Variants of a minibinder against a PRC-barrel protein

The target is a PRC-barrel domain-containing protein from Streptomycetaceae.

Target sequence: MMLFTQAQGLPVITADEAEPLGRVESLTIDAHTRSIACLRLSQAPKHAAAIAWDAVEAVGPDAVIVRSRTATDPGQNTFPTHHEALGRRVLTEDGTSHGTVKDIAFDNTTGQLRTLYTALGDIRGDRLLGLGSYAVVVRADPSLTKSPQP

Starting binder sequence: PSYEELFAAMEEFMREYRERKRARGEELTEEELRGEVSSDDPEFRRLLDEFIEEYAEEGFSRIAIVLLMAAYSYISEELLDEYLARIRANQ

Predicted starting complex, target first:
């Protein structure tokens, strides 16, 4: 398990030549698969500023390893910036606020999202329904009808 | 109801609308494709109204439908706010 904030800033290095490609600037999400879609790089030329998750060989505590320099993508894998969930407002599917995304835990082997952390509570990754500029939309908690009685 | 079915239907809705525009010799703008603005075409709004009602009859919340349309950049935030206000006024 790793956090998005732990992955940010990691050097990205090729497995074939140990060549530095840049550093992780941000991670984007595919809301359909509830997994990491790509890494956006800082310190990289524009034509080589994104890496699709399927080209990632390993994500460790000290570096991200990718297959080779040809794993980079100039923008054909561009996801809208709203696919970057950190700091995004969280709404349940009924429009109720659940704070903002503070961090996200993911399986660093599979890229699958496990937990979205908010000040109003942790949200299991399997509750993710959608991710847009407006908000991260999650499935309502089935136990929400048990509101606390003061 | 299955959200996977709803997502597939939303995708098909946008594909069919794009085909209709092309049949008229028109195209969606880059801003429309990115969900930054929504089409002002009255046909788009009519089709969207029909889509919302169809899937509401299948058991989805009207609020959930429009939130997810916006989350997938199929409608703009401005149009989302308009639809949310309308739905809220009818409840």
């Amino acid at each position: 398990m790793m956090l998005f904030t732990q992955a940010q800033g990691l050097p990205v290095i090729t497995a074939d030549e140990a060549e530095p490609l840049g550093r992780v600037e941000s991670l984007t999400i595919d809301a359909h698969t509830r997994s990491i879609a790509c890494l956006r790089l800082s310190q990289a030329p524009k034509h080589a500023a994104a890496i699709a998750w399927d080209a990632v060989e390993a994500v460790g505590p000290d570096a991200v390893i990718v297959r080779s320099r040809t794993a980079t993508d100039p923008g054909q894998n561009t996801f809208p910036t709203h696919h970057e969930a950190l700091g995004r407002r969280v709404l349940t599917e009924d429009g109720t606020s659940h704070g903002t995304v503070k961090d996200i835990a993911f399986d660093n082997t599979t890229g699958q999202l496990r937990t979205l952390y908010t000040a109003l509570g942790d949200i299991r990754g399997d509750r993710l329904l959608g991710l847009g500029s407006y908000a991260v939309v999650v499935r309502a908690d089935p136990s929400l009808t048990k509101s606390p009685q003061p | 109801p299955s959200y996977e079915e709803l997502f597939a239907a939303m995708e098909e809705f946008m594909r069919e609308y794009r085909e209709r525009k092309r049949a008229r010799g028109e195209e969606l703008t880059e801003e429309e494709l990115r969900g930054e603005v929504s089409s002002d075409d009255p046909e788009f709004r009519r089709l969207l109204d029909e889509f919302i009602e169809e899937y509401a009859e299948e058991g989805f919340s009207r609020i959930a439908i429009v939130l997810l349309m916006a989350a997938y950049s199929y409608i703009s935030e401005e149009l989302l706010d308009e639809y949310l206000a309308r739905i809220r006024a009818n409840q």

Every structure and binding effect described here is a computed prediction, not a measurement.

Does the binder swap Ala71Met leave the target held more firmly than the starting design does? No, less firmly, by prediction. Ala71, in helix 4, rests against target Gly130, while the methionine variant cannot be placed reliably on the target. There may be too little room for a long side chain. The starting design remains the incumbent, the design on which the next swap is made.

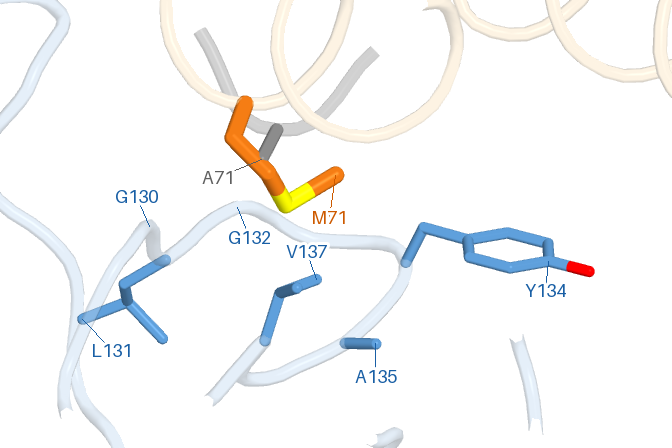
Ala71Met near target Gly130, Leu131 and Tyr134, with the old side chain gray, the new one orange and target residues blue. The close-ups each come from a single predicted structure, whose polar contacts are dashed; only those that persist from model to model count as bonds in the text.

What is the expected binding outcome of Tyr72Glu? Probably improved binding. Binder Tyr72, in helix 4, touches target His32 and Gly130 and hydrogen-bonds to the backbone of target Leu129. Glutamate trades all this for a hydrogen bond to His32, and binder Phe7 loses contact with Leu129. A carboxylate seems to suit the histidine better than the bulky ring does. This variant becomes the incumbent.

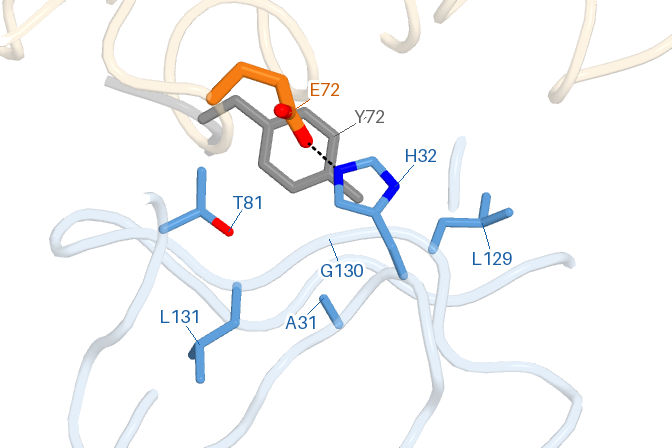
Tyr72Glu with target His32, Leu129 and Gly130.

Would Phe7Glu help or hurt the modelled interaction? It would hurt. In the incumbent, Phe7 of helix 1 lies against target His32. Glutamate keeps that contact and adds a hydrogen bond, but this may not repay the loss of a hydrophobic ring, especially as binder Glu72 already offers His32 an acid. Phe7 stays.

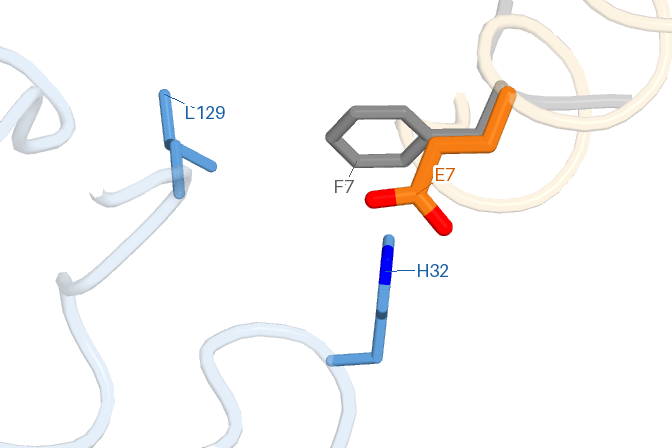
Phe7Glu beside target His32 and Leu129.

Is the target held more firmly after Leu80Ala? Yes, more firmly, in the prediction. Both side chains reach from helix 5 to target Tyr134. With alanine, binder Asp81 gains a hydrogen bond to that tyrosine, while binder Tyr3 loses contact with target Arg139. The smaller residue may let helix 5 settle better against the ring. Ala80 joins Glu72 in the incumbent.

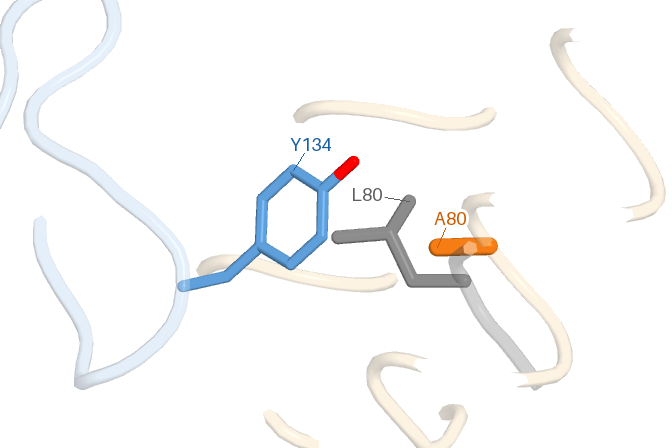
Leu80Ala beside target Tyr134.

What is Ala70Leu expected to do to binding? Probably diminish it greatly. This helix 4 position touches target Tyr134 before and after the swap, but binder Ala80 loses that tyrosine and binder Leu67 loses target Glu93. Leucine plausibly acts as a wedge, holding its neighbours off the target. Ala70 is kept.

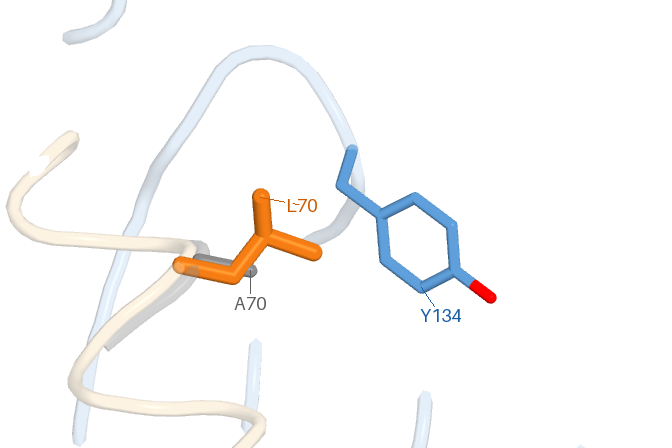
Ala70Leu next to target Tyr134.

Would Ala64Asn help or hurt the interaction? It is predicted to hurt badly. Ala64, in helix 4, sits against target Glu93, and their backbones share a hydrogen bond. Asparagine preserves both features, so the contacts do not explain the loss, though a larger, polar group may be hard to accommodate where backbones come so close. The incumbent stands.

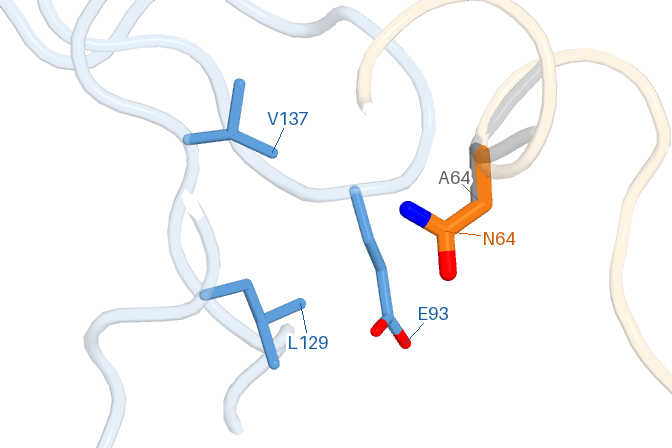
Ala64Asn with target Glu93, Leu129 and Val137.

Does Ala80Lys give a firmer hold than the incumbent has? No, the predicted hold is far weaker. Binder Ala80 touches target Tyr134, whereas the lysine variant has no dependable position on the target. Since alanine also outperforms leucine, the site probably favors a small residue, and charge may add to the cost. Ala80 stays.

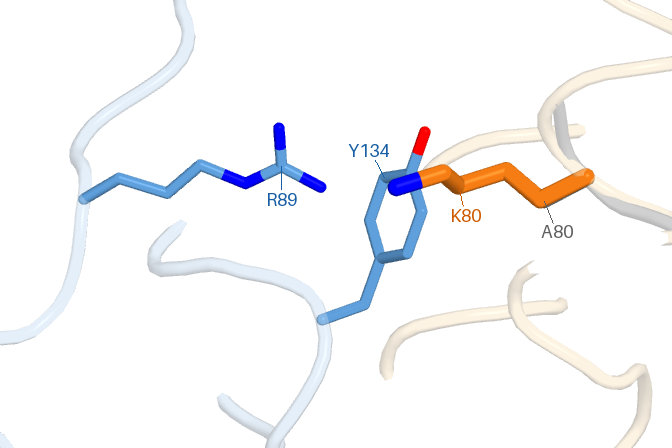
Ala80Lys, laid onto the earlier design's pose, with target Arg89 and Tyr134.

What binding outcome is expected from Ala71Leu? Probably diminished binding. Binder Ala71 now touches target Gly130 and Leu131, and leucine also reaches Gly132, Tyr134, Ala135 and Val137. Binder Glu77 and Asp81 gain contacts with Tyr134, but binder Leu67 and Leu68 lose target Glu93 and Val137, respectively. As with methionine, bulk here seems to disturb the seating of helix 4, so touching more of the target need not mean fitting it better. The swap is dropped.

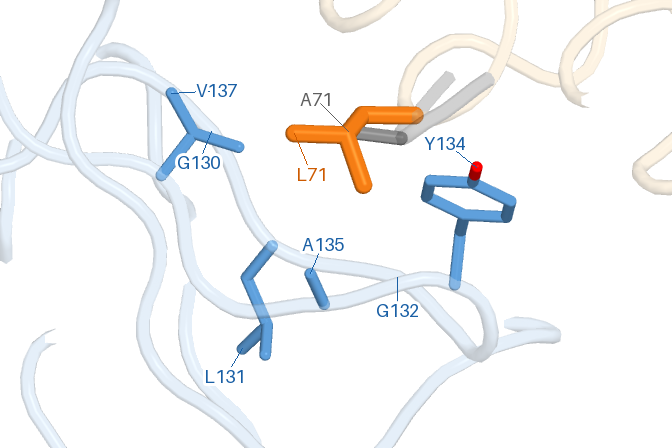
Ala71Leu among target Gly130, Leu131, Gly132, Tyr134, Ala135 and Val137.

Would Glu77Asp help or hurt the computed interaction? It would help. Glu77, in helix 5, simply leans on target Tyr134. Aspartate keeps that contact, touches target Ser133, and hydrogen-bonds to both Ser133 and the Tyr134 backbone. Binder Tyr3, Leu67 and Asp81 also gain packing against target Glu93, Leu91 and Tyr134, respectively. The charge is unchanged, so the shorter side chain probably positions its carboxylate better. Asp77 is carried forward with Glu72 and Ala80.

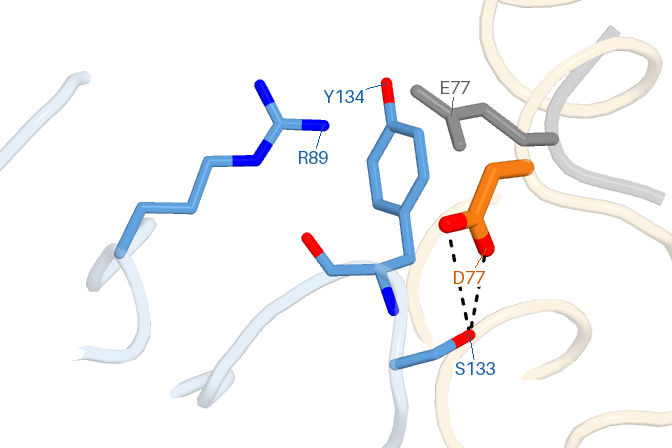
Glu77Asp with target Arg89, Ser133 and Tyr134.

Does Glu36His leave the target bound more firmly? No, about as firmly, by prediction. Neither residue makes lasting contact with the target from this binder loop, which likely explains the indifference. The incumbent keeps Glu36.

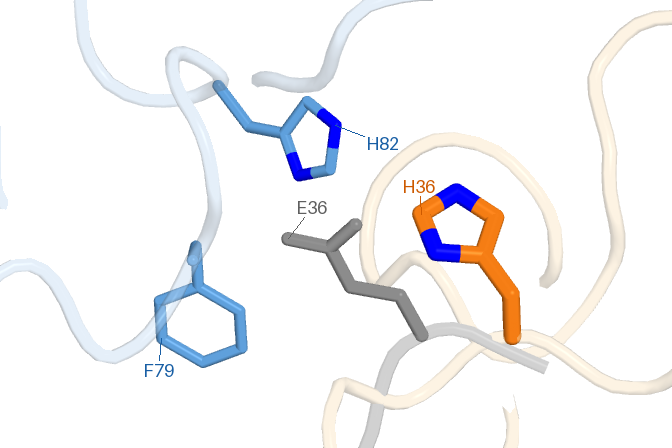
Glu36His with target Phe79 and His82.

What is the expected effect of Ala64Tyr? Probably greatly diminished binding. Binder Ala64 has its close contact and backbone hydrogen bond with target Glu93, but with tyrosine no trustworthy arrangement of the complex emerges. Together with the asparagine trial, this suggests room for little more than a methyl group. Ala64 stays.

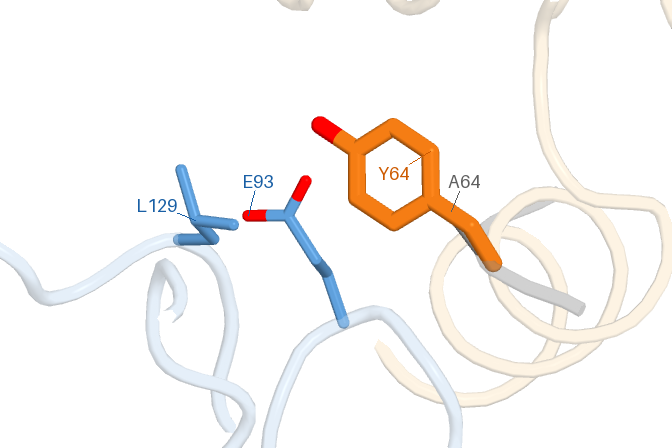
Ala64Tyr near target Glu93 and Leu129.

Would Asp77His help or hurt predicted binding? Neither, really. Histidine reproduces aspartate's packing and hydrogen bonds with target Ser133 and Tyr134, although binder Leu67 and Asp81 lose packing against Tyr134, as does binder Tyr3 against target Glu93. Hydrogen bonding seems to matter more here than negative charge. The incumbent retains Asp77.

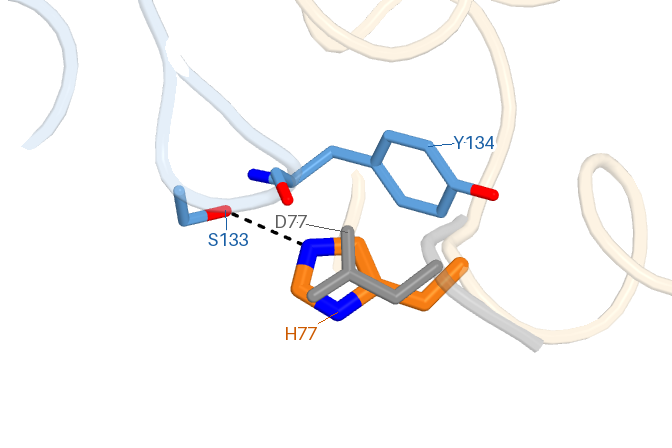
Asp77His beside target Ser133 and Tyr134.

Does Arg34Val tighten the binder's hold? No, the modelled hold is about the same. Neither arginine nor valine steadily engages the target from this spot in helix 2. Binder Leu67 loses contact with target Leu91 at no evident cost. The swap is not adopted.

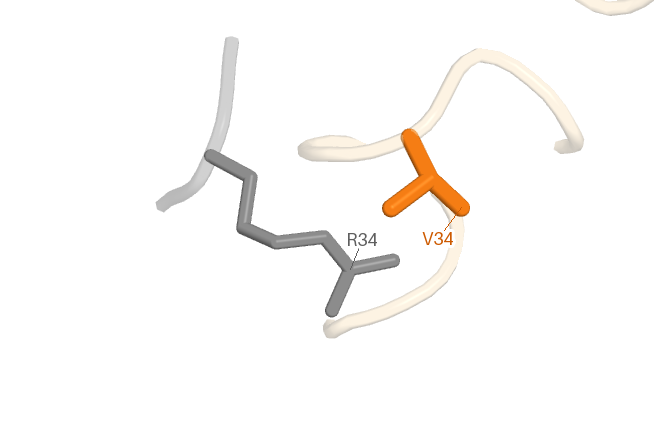
Arg34Val, with the old binder laid onto the new pose and no target residue near enough to draw.

What outcome is expected from Arg34Asn? Probably unchanged binding. Asparagine, like arginine, forms no persistent contact with the target. Charged, hydrophobic and neutral polar residues fare alike here, as befits a position outside the interface. Arg34 remains.

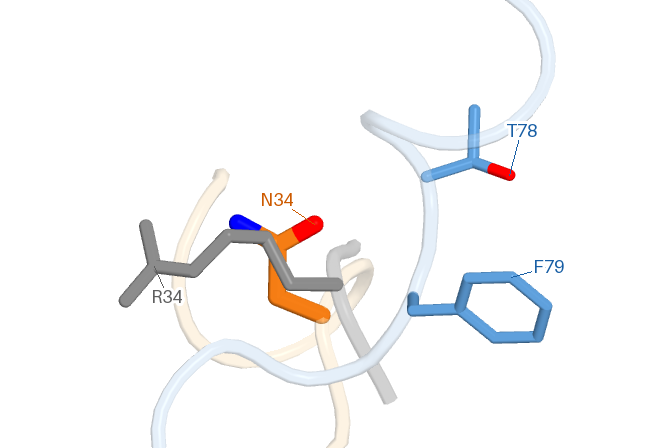
Arg34Asn with target Thr78 and Phe79.

Would Glu72Lys help or hurt the interaction? It is predicted to hurt. Binder Glu72 hydrogen-bonds to target His32, while lysine finds no stable partner. Binder Phe7 also loses His32 and binder Leu67 loses target Leu91, though binder Ala71 gains a backbone hydrogen bond with target Gly132 and contact with Val137. Lysine's charged amine cannot accept a hydrogen bond, which may be why it fails to replace the acid. Glu72 stays.

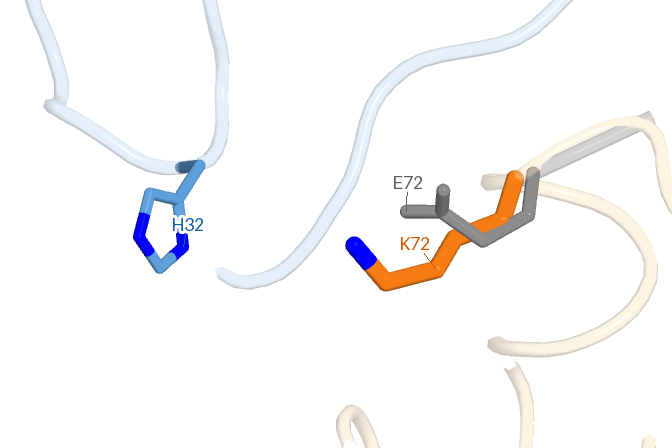
Glu72Lys near target His32.

Is the target bound more firmly with Ile63Thr? No, about as firmly, in the prediction. Both branched side chains touch target Asp94 from helix 4, and binder Leu67 loses target Leu91 with the swap. This contact apparently does not require a fully hydrophobic residue. The incumbent is unchanged.

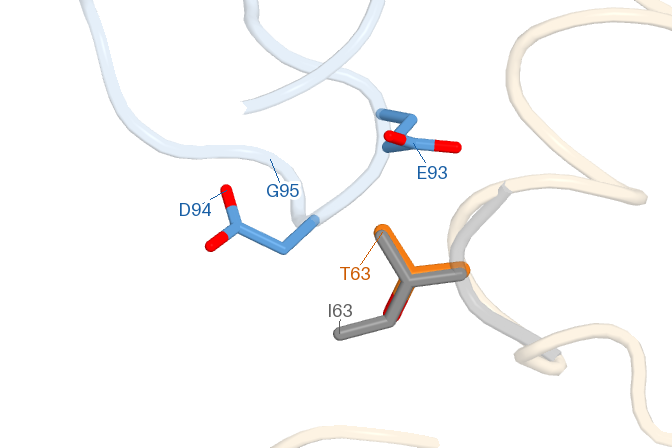
Ile63Thr with target Glu93, Asp94 and Gly95.

The best design of the series carries Tyr72Glu, Glu77Asp and Leu80Ala. It is predicted to bind far better than the starting design, and its interface is modelled with confidence.

Its sequence: PSYEELFAAMEEFMREYRERKRARGEELTEEELRGEVSSDDPEFRRLLDEFIEEYAEEGFSRIAIVLLMAAESYISDELADEYLARIRANQ

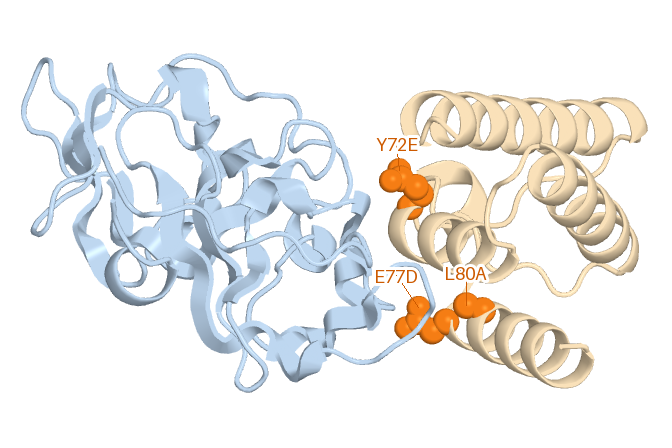
The whole final complex, with the target pale blue, the binder pale orange and side chains that differ from the start as orange spheres.

The predictions favor a binder whose helices 4 and 5 fit closely around target Tyr134 and the nearby strands. Alanine is preferred at binder positions 64, 70, 71 and 80, where every larger residue tried fares worse. Binder Leu67 and Leu68 supply hydrophobic contact with target Leu91, Leu129 and Val137. Binder Asp81 and Leu84 meet Tyr134, while binder Tyr3 and Arg88 hydrogen-bond to target Glu93 and the Gly95 backbone, respectively, though no trial varies these supporting residues.

Elsewhere on the binder, the predictions favor phenylalanine at 7 and glutamate at 72 facing target His32, and aspartate or histidine at 77 to hydrogen-bond with target Ser133 and the Tyr134 backbone. Positions 34, 36 and 63 tolerate the swaps tried. The changes to avoid are glutamate at 7, lysine at 72 and, above all, extra bulk at the closely fitted alanines.